# A nanobody against a Chromatiaceae carboxypeptidase family protein

The starting design was a 122-residue nanobody modelled against a carboxypeptidase family protein from Chromatiaceae, possibly a single domain of it. All structures and outcomes here were computed, and none was tested experimentally.

Target sequence: MPTDGQSSQIKTDGGIRYVSGGVGESERSELNALSSQFNLHLMFATQGSGESFSAMRVNILDGRHGSVLTAVSQGPWFYAQLPPGDYSVEVIPSGERGEDQIQRKAVHLDGANPSKLDFYWKR

Starting nanobody: QVQLQESGGGLVQAGGSLRLSCAASGTTVSTNTSGWYRQAPGKERELVASITISGGTRYADSVKGRFTISRDNAKNTVYLQMNSLKPEDTAVYYCAVFVFTGGGDSRPDKYWGQGTQVTVSS

Predicted complex (target, then binder):
Amino acid sequence: MPTDGQSSQIKTDGGIRYVSGGVGESERSELNALSSQFNLHLMFATQGSGESFSAMRVNILDGRHGSVLTAVSQGPWFYAQLPPGDYSVEVIPSGERGEDQIQRKAVHLDGANPSKLDFYWKR
Amino acid sequence: QVQLQESGGGLVQAGGSLRLSCAASGTTVSTNTSGWYRQAPGKERELVASITISGGTRYADSVKGRFTISRDNAKNTVYLQMNSLKPEDTAVYYCAVFVFTGGGDSRPDKYWGQGTQVTVSS
Repeated sequence: MPTDGQSSQIKTDGGIRYVSGGVGESERSELNALSSQFNLHLMFATQGSGESFSAMRVNILDGRHGSVLTAVSQGPWFYAQLPPGDYSVEVIPSGERGEDQIQRKAVHLDGANPSKLDFYWKR
Repeated sequence: QVQLQESGGGLVQAGGSLRLSCAASGTTVSTNTSGWYRQAPGKERELVASITISGGTRYADSVKGRFTISRDNAKNTVYLQMNSLKPEDTAVYYCAVFVFTGGGDSRPDKYWGQGTQVTVSS
């Protein structure tokens, strides 16, 4: 039987654990409780357009080995646990014009402290 | 300087096929997201297909199952294979590459080709 505290589920793809959510206070509490298990924390914020906060296409890449994780967010927060190293995080919003709004940020992960990347879209 | 050169457009009968090519110089397609867009007279430009640096693809609903985007990293070229063409596919097709130069700005410079006309007769 599912509970209100179990709506956010940790997934594994290619050995990489990740979780997404943060729609509403219940999901934010769930992800806050999980946050120490993940060394990469992404946040997505959009204004004025009516775009969904929950359907960001996330591509995480290393520079030498190619794709590390490809996933679709389930809310404004996205957490992943990656080996230490350098990565590029590419985010494409949902919708017909999402590619026009693509963003990419580099990040270095050392395994000791989480790194947070905030992505903002405005009109 | 980034330059994109489209080729492969033309006149084709309904049901036919065309393969569009976009040769890039001044940037690499393997490290940037690329796409094909089209614009019919009197209409807004629309995404037809995109390919990310991880190789993930997305298609407009109107072309799924008929069009395939791909790239050849050695030739620095992005392709659009268009099968089962319909008159409503008639448009100018544009190649786009979203180039990230680094630094603090997370947004790309957007580069477009000149466009190639595709005309599908009934």

Residues are numbered sequentially along each chain, without an antibody numbering scheme. The nanobody's CDR3 lay along the target's I102 to K105, while CDR2 reached from the target's L61 to its acidic E99. CDR1 and a few framework residues added further, mostly polar, contacts. Each mutant was compared with the parent sequence, the leading design at that point.

## The helical turn at target E99 and D100

The mutant F98→I was a far poorer predicted binder than the starting design and was discarded. The CDR3 phenylalanine had rested against the target's E99 and I102, and with isoleucine no reliable binding position emerged. A shorter, branched side chain probably could not cover the same surface.

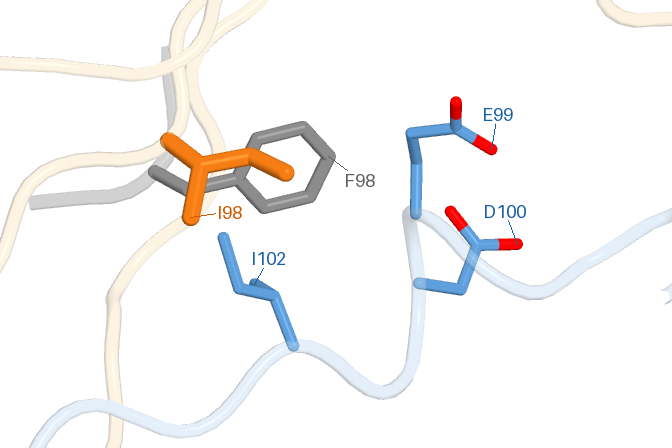
F98→I beside target E99, D100 and I102, with the old side chain gray, the new one orange and target residues blue. Only one of the repeated predictions is pictured each time, with dashes for its possible hydrogen bonds; the text counts only contacts that most of the models share.

F98→W/S106→T came out ahead in the prediction and became the parent sequence. Tryptophan kept the ring contacts and added hydrogen bonds to the target's D100 and E99 backbone, plausibly benefiting from a larger ring with an NH donor. Threonine preserved the backbone pairing with target R104 but lacked serine's hydrogen bond to Q103. Elsewhere, the binder's K110 gained a salt bridge to target D100, while its T33 and Y37 lost hydrogen bonds. Neither replacement was tested alone.

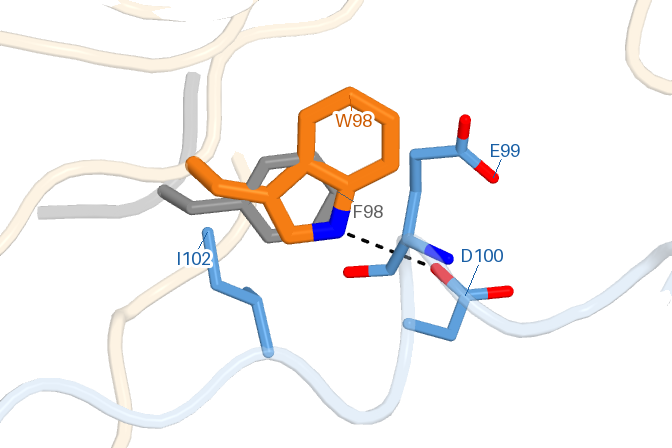
F98→W with target E99, D100 and I102.

With R58→Y/W98→R, the modelled interaction became much weaker, and the parent was retained. The binder's R58 had formed a salt bridge with target E99 and hydrogen bonds to the G95 and E96 backbone. The mutant, lacking both this arginine and the tryptophan ring, could not be placed with confidence, and either loss might have been responsible.

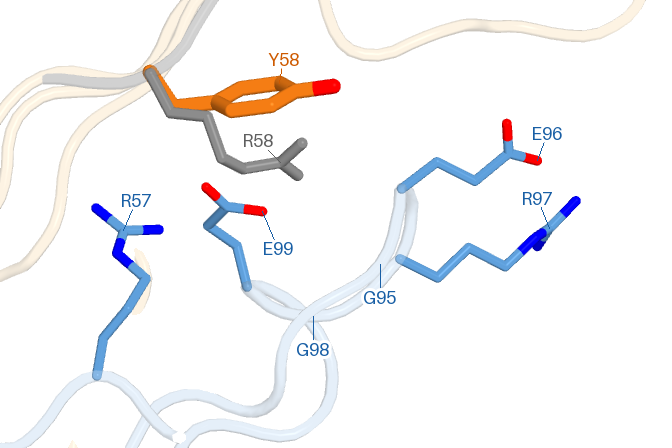
R58→Y, laid onto the parent's pose, near target R57 and G95 to E99.

## The CDR2 tip and the target's strands

S54→A was superior by the score and was carried forward. The CDR2 serine had hydrogen-bonded to the target's N59 and T70, whereas alanine simply sat against N59. Those bonds may not have repaid the cost of stripping water from the hydroxyl, a cost that a methyl group avoids.

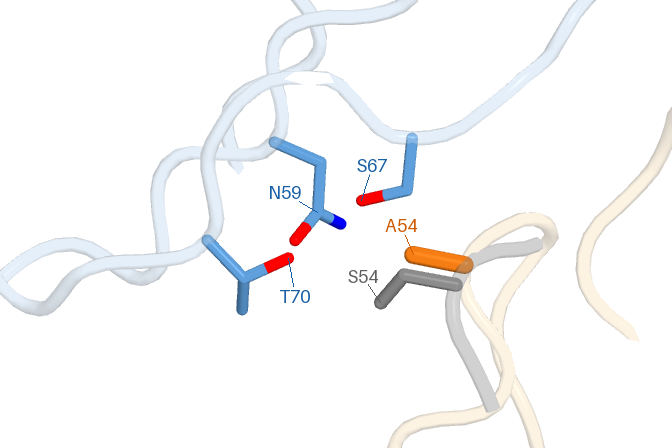
S54→A with target N59, S67 and T70.

I53→T/T106→D proved a better predicted binder and took over as the parent sequence. At binder position 53, threonine stayed against target L61, gave up contact with H65 and made a hydrogen bond to E90. In CDR3, aspartate retained the backbone pairing with target R104 and added a salt bridge to K105. Each replacement supplied a complementary polar partner, although their contributions could not be separated.

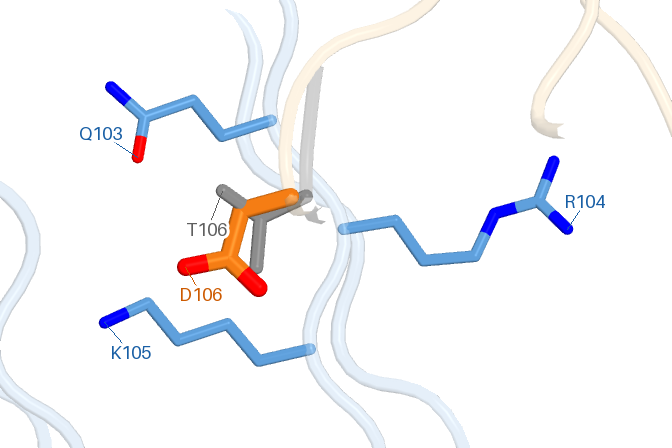
T106→D with target Q103, R104 and K105.

T53→I/D106→I fell far behind in the prediction and was dropped. The binder's I53 again touched target L61 and H65, and its I106 still lay against K105, but the hydrogen bond to E90 and the salt bridge to K105 were gone. Nonpolar bulk appeared to be a poor substitute at one or both sites.

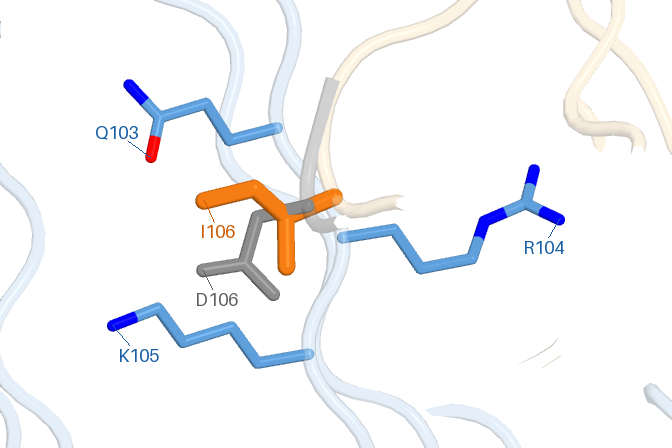
D106→I with target Q103, R104 and K105.

## CDR2 between target N59 and E99

S50→A/W98→R was markedly inferior by the score, leaving the parent unchanged. Alanine removed the serine's hydrogen bond to target E99. Arginine formed a salt bridge with target D100 but no longer reached I102, the nonpolar surface that tryptophan had covered. The new charge pair evidently did not make up for the combined losses.

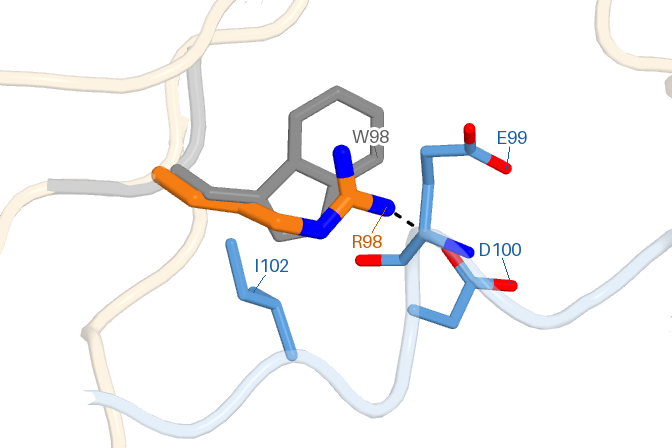
W98→R with target E99, D100 and I102.

The modelled interaction weakened with A54→G, so alanine stayed. Without the methyl group that had met target N59, glycine only grazed N59, L61 and S67. Since alanine had also surpassed serine, a small nonpolar group seemed to suit this spot, though glycine's added flexibility could have played a part.

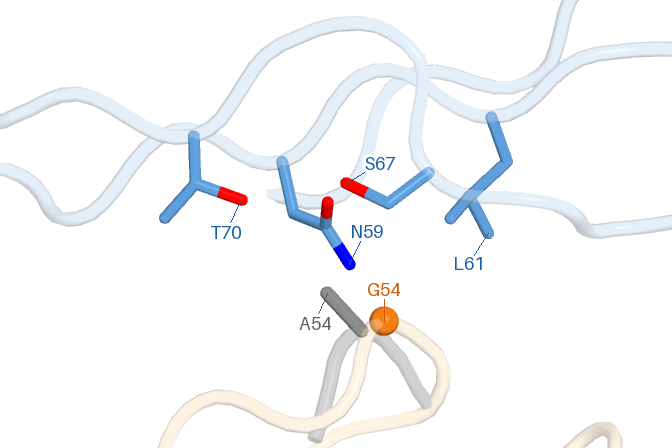
A54→G with target N59, L61, S67 and T70.

R58→L gave a much poorer predicted binder and was rejected. Leucine relieved the closeness of two positive charges, binder R58 and target R57, but made only marginal contact with R57 and E99. The salt bridge to target E99 and the hydrogen bond to the E96 backbone disappeared. This single replacement suggested that those interactions outweighed any repulsion.

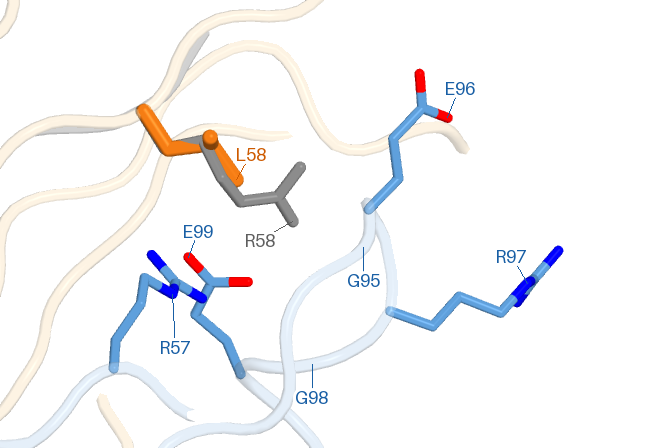
R58→L near target R57 and G95 to E99.

S50→D/R58→K also came out far behind in the prediction and was not kept. No dependable complex was obtained, so any explanation rests on the parent, where both binder residues engaged target E99. Aspartate would put a negative charge beside that glutamate. Lysine would keep the positive charge but lack the reach and multiple hydrogen-bond donors of arginine.

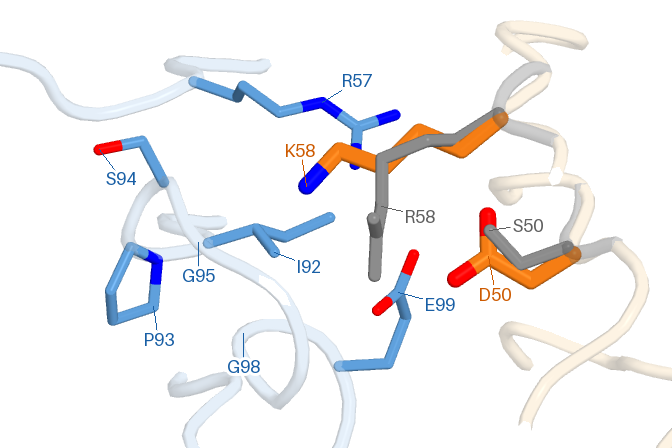
S50→D/R58→K, laid onto the parent's pose, near target R57, I92 to G95, G98 and E99.

## CDR3 along target I102 to K105

By the score, T52→G/D106→S was inferior, and the parent stood. Glycine removed the CDR2 contact with target I92. Serine maintained the backbone pairing with target R104 but lost both the contact and the salt bridge with K105. A new hydrogen bond from the binder's T53 to R104 apparently did not compensate.

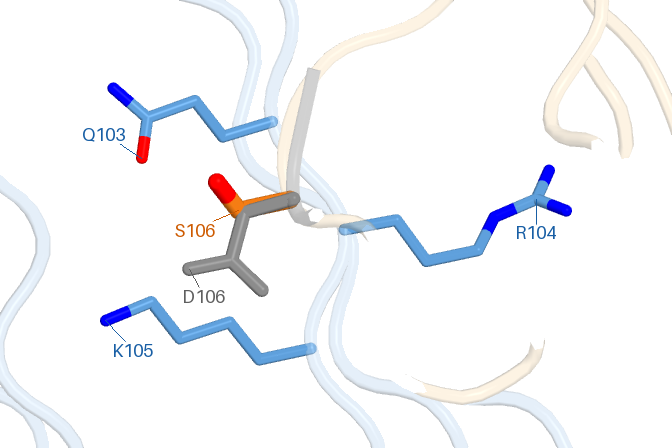
D106→S with target Q103, R104 and K105.

D106→E/R107→N weakened the modelled interaction and was set aside. Despite keeping the negative charge, glutamate made neither the salt bridge to target K105 nor the backbone bond to R104. Asparagine only brushed target I102 and Q103, whereas arginine had lain along Q103 and reached the Y120 backbone. The binder's D105 now touched K105 and its T53 bonded to R104, hinting that the loops had shifted.

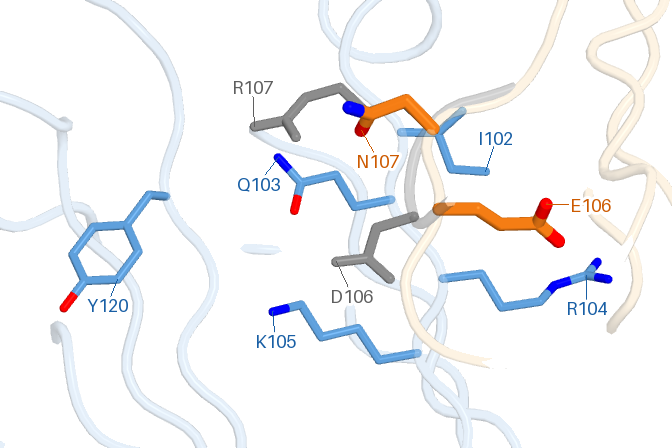
D106→E/R107→N with target I102 to K105 and Y120.

F100→L was a poorer predicted binder, and phenylalanine was retained. Leucine still met the target's I102 and R104 but missed Q103. Nearby, the binder's D106 lost its backbone bond to R104 and its R107 came away from Q103. The flat ring therefore seemed to help seat the surrounding loop as well as make contacts of its own.

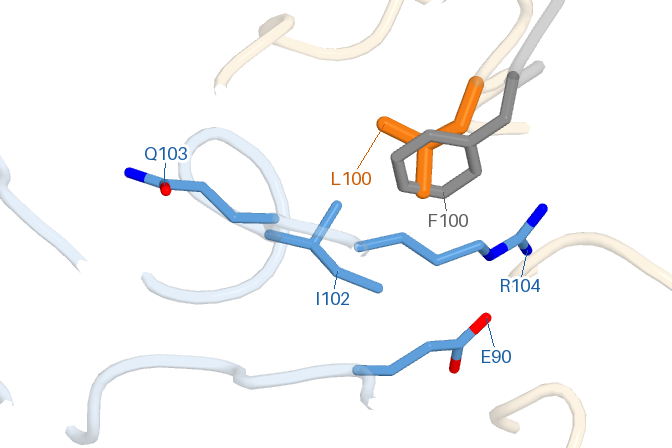
F100→L with target E90, I102, Q103 and R104.

## Charged target residues across the interface

The prediction put T53→R/R58→K far behind the parent, which remained in place. The mutant found no trustworthy orientation on the target. Arginine at binder position 53 might have paired with target E90, but it would have been bulky beside L61 and close to the positive R104. Lysine at position 58 again came with a second replacement, so its own effect remained unknown.

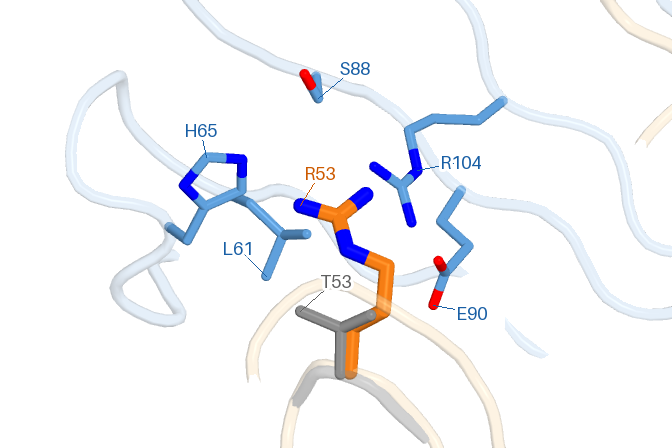
T53→R, laid onto the parent's pose, near target L61, H65, S88, E90 and R104.

For W98→H/R107→Y the modelled interaction was much weaker, and neither replacement was adopted. Histidine kept the hydrogen bond to the target's E99 backbone and touched I102, but its smaller ring no longer lay against E99 or engaged D100. Tyrosine stayed on target Q103 without reaching the Y120 backbone. The binder's Y37 regained a hydrogen bond to D100, apparently too little to offset these losses.

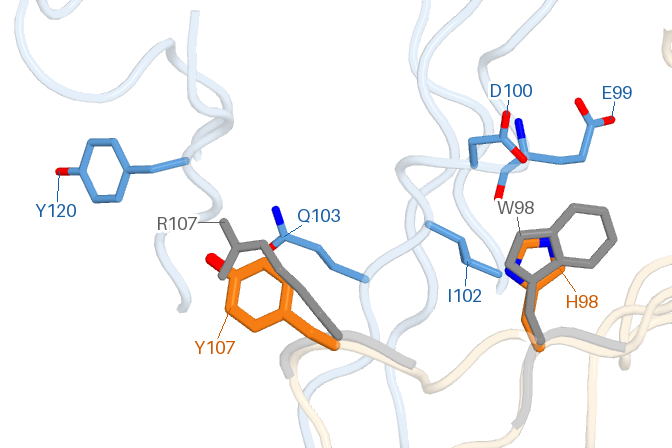
W98→H/R107→Y with target E99, D100, I102, Q103 and Y120.

K110→H scored as greatly inferior, so lysine stayed. Histidine, usually uncharged at neutral pH, touched target D100 and bonded to its backbone, but the salt bridge was lost. The binder's W98 also lost its hydrogen bond to D100, while Y37 gained one, and T52 left target I92. Lysine's charge may have helped to organize this whole region.

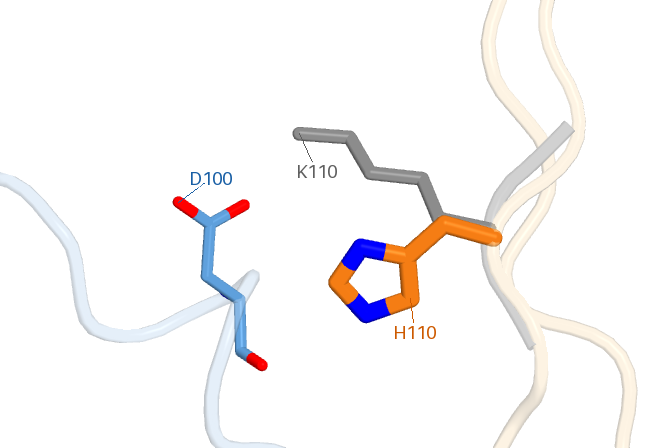
K110→H with target D100.

N32→R/T57→S made a far poorer predicted binder and was not carried forward. Both original residues had been peripheral. The new CDR1 arginine brought a positive charge close to target R104, and serine had no consistent contact. The binder's R58, W98 and R107 each lost an interaction as well. Repulsion was a plausible cause, but a change in CDR2 shape could not be excluded.

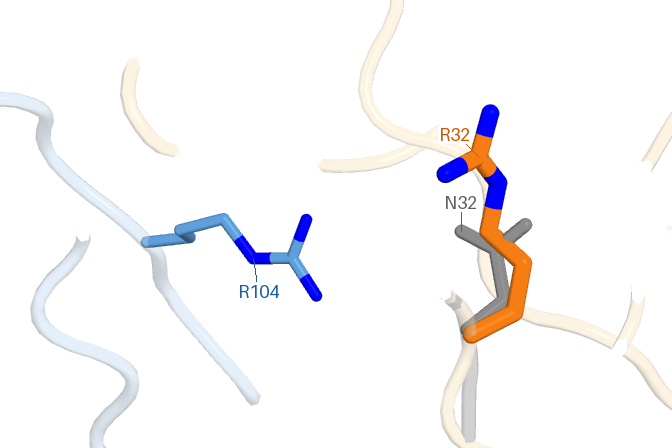
N32→R with target R104.

With F100→E the modelled interaction weakened sharply, and the parent was kept. The phenylalanine had spanned target I102, Q103 and R104, whereas the glutamate mutant could not be positioned reliably. Although R104 offered an opposite charge, glutamate would have covered I102 poorly and lain near the acidic E90. As with leucine, loss of the ring probably mattered.

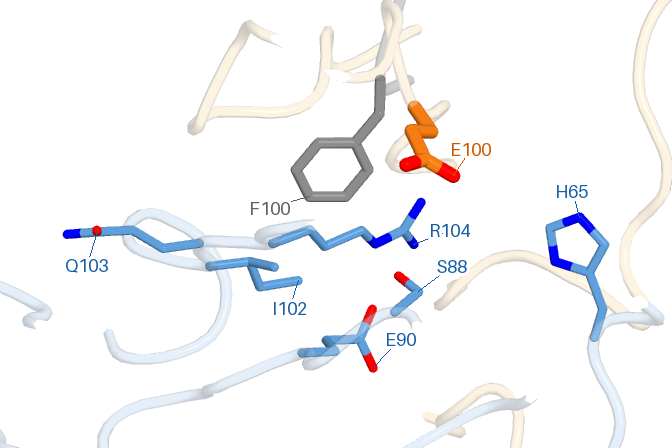
F100→E, laid onto the parent's pose, near target H65, S88, E90 and I102 to R104.

## The interface as a whole

The best design overall carried I53→T/S54→A/F98→W/S106→D relative to the start. It was a far better predicted binder than the starting nanobody, and its interface was modelled with confidence.

Final nanobody: QVQLQESGGGLVQAGGSLRLSCAASGTTVSTNTSGWYRQAPGKERELVASITTAGGTRYADSVKGRFTISRDNAKNTVYLQMNSLKPEDTAVYYCAVWVFTGGGDDRPDKYWGQGTQVTVSS

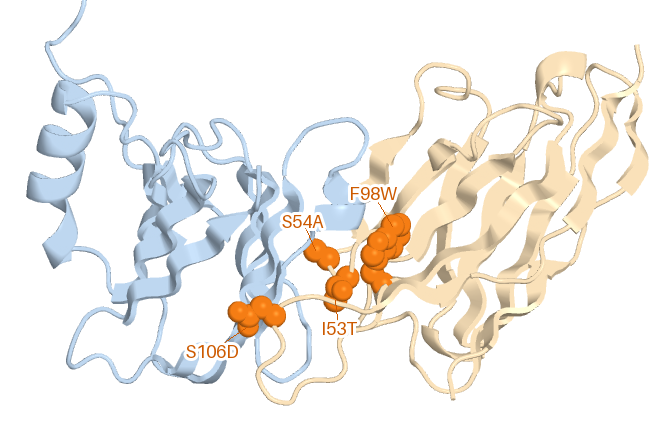
The whole final complex, with the target pale blue, the binder pale orange and side chains that differ from the start as orange spheres.

The predictions favored two large aromatic residues in CDR3: tryptophan at binder position 98, covering the target's E99, D100 and I102, and phenylalanine at 100, lying across I102 to R104. Around them they favored matched charges, with binder R58 facing target E99, K110 facing D100, and D106 facing K105 while pairing its backbone with R104. In CDR2, alanine at 54 suited target N59.

With evidence only from combined replacements, they also favored small hydroxyl side chains in CDR2: S50 at target E99, T52 at I92, and T53 between L61 and E90. The same caveat applied to the binder's R107, which reached the target's Y120 backbone.

The predictions argued against smaller or charged substitutes for either aromatic residue, against removing the positive charge at binder position 58 or 110, and against glycine at 54. More tentatively, they disfavored an acid beside target E99 and an added positive charge beside R104. Even mutants containing the conservative replacements R58→K or D106→E fell behind, suggesting that this target asks for the right side-chain length and shape as well as the right charge.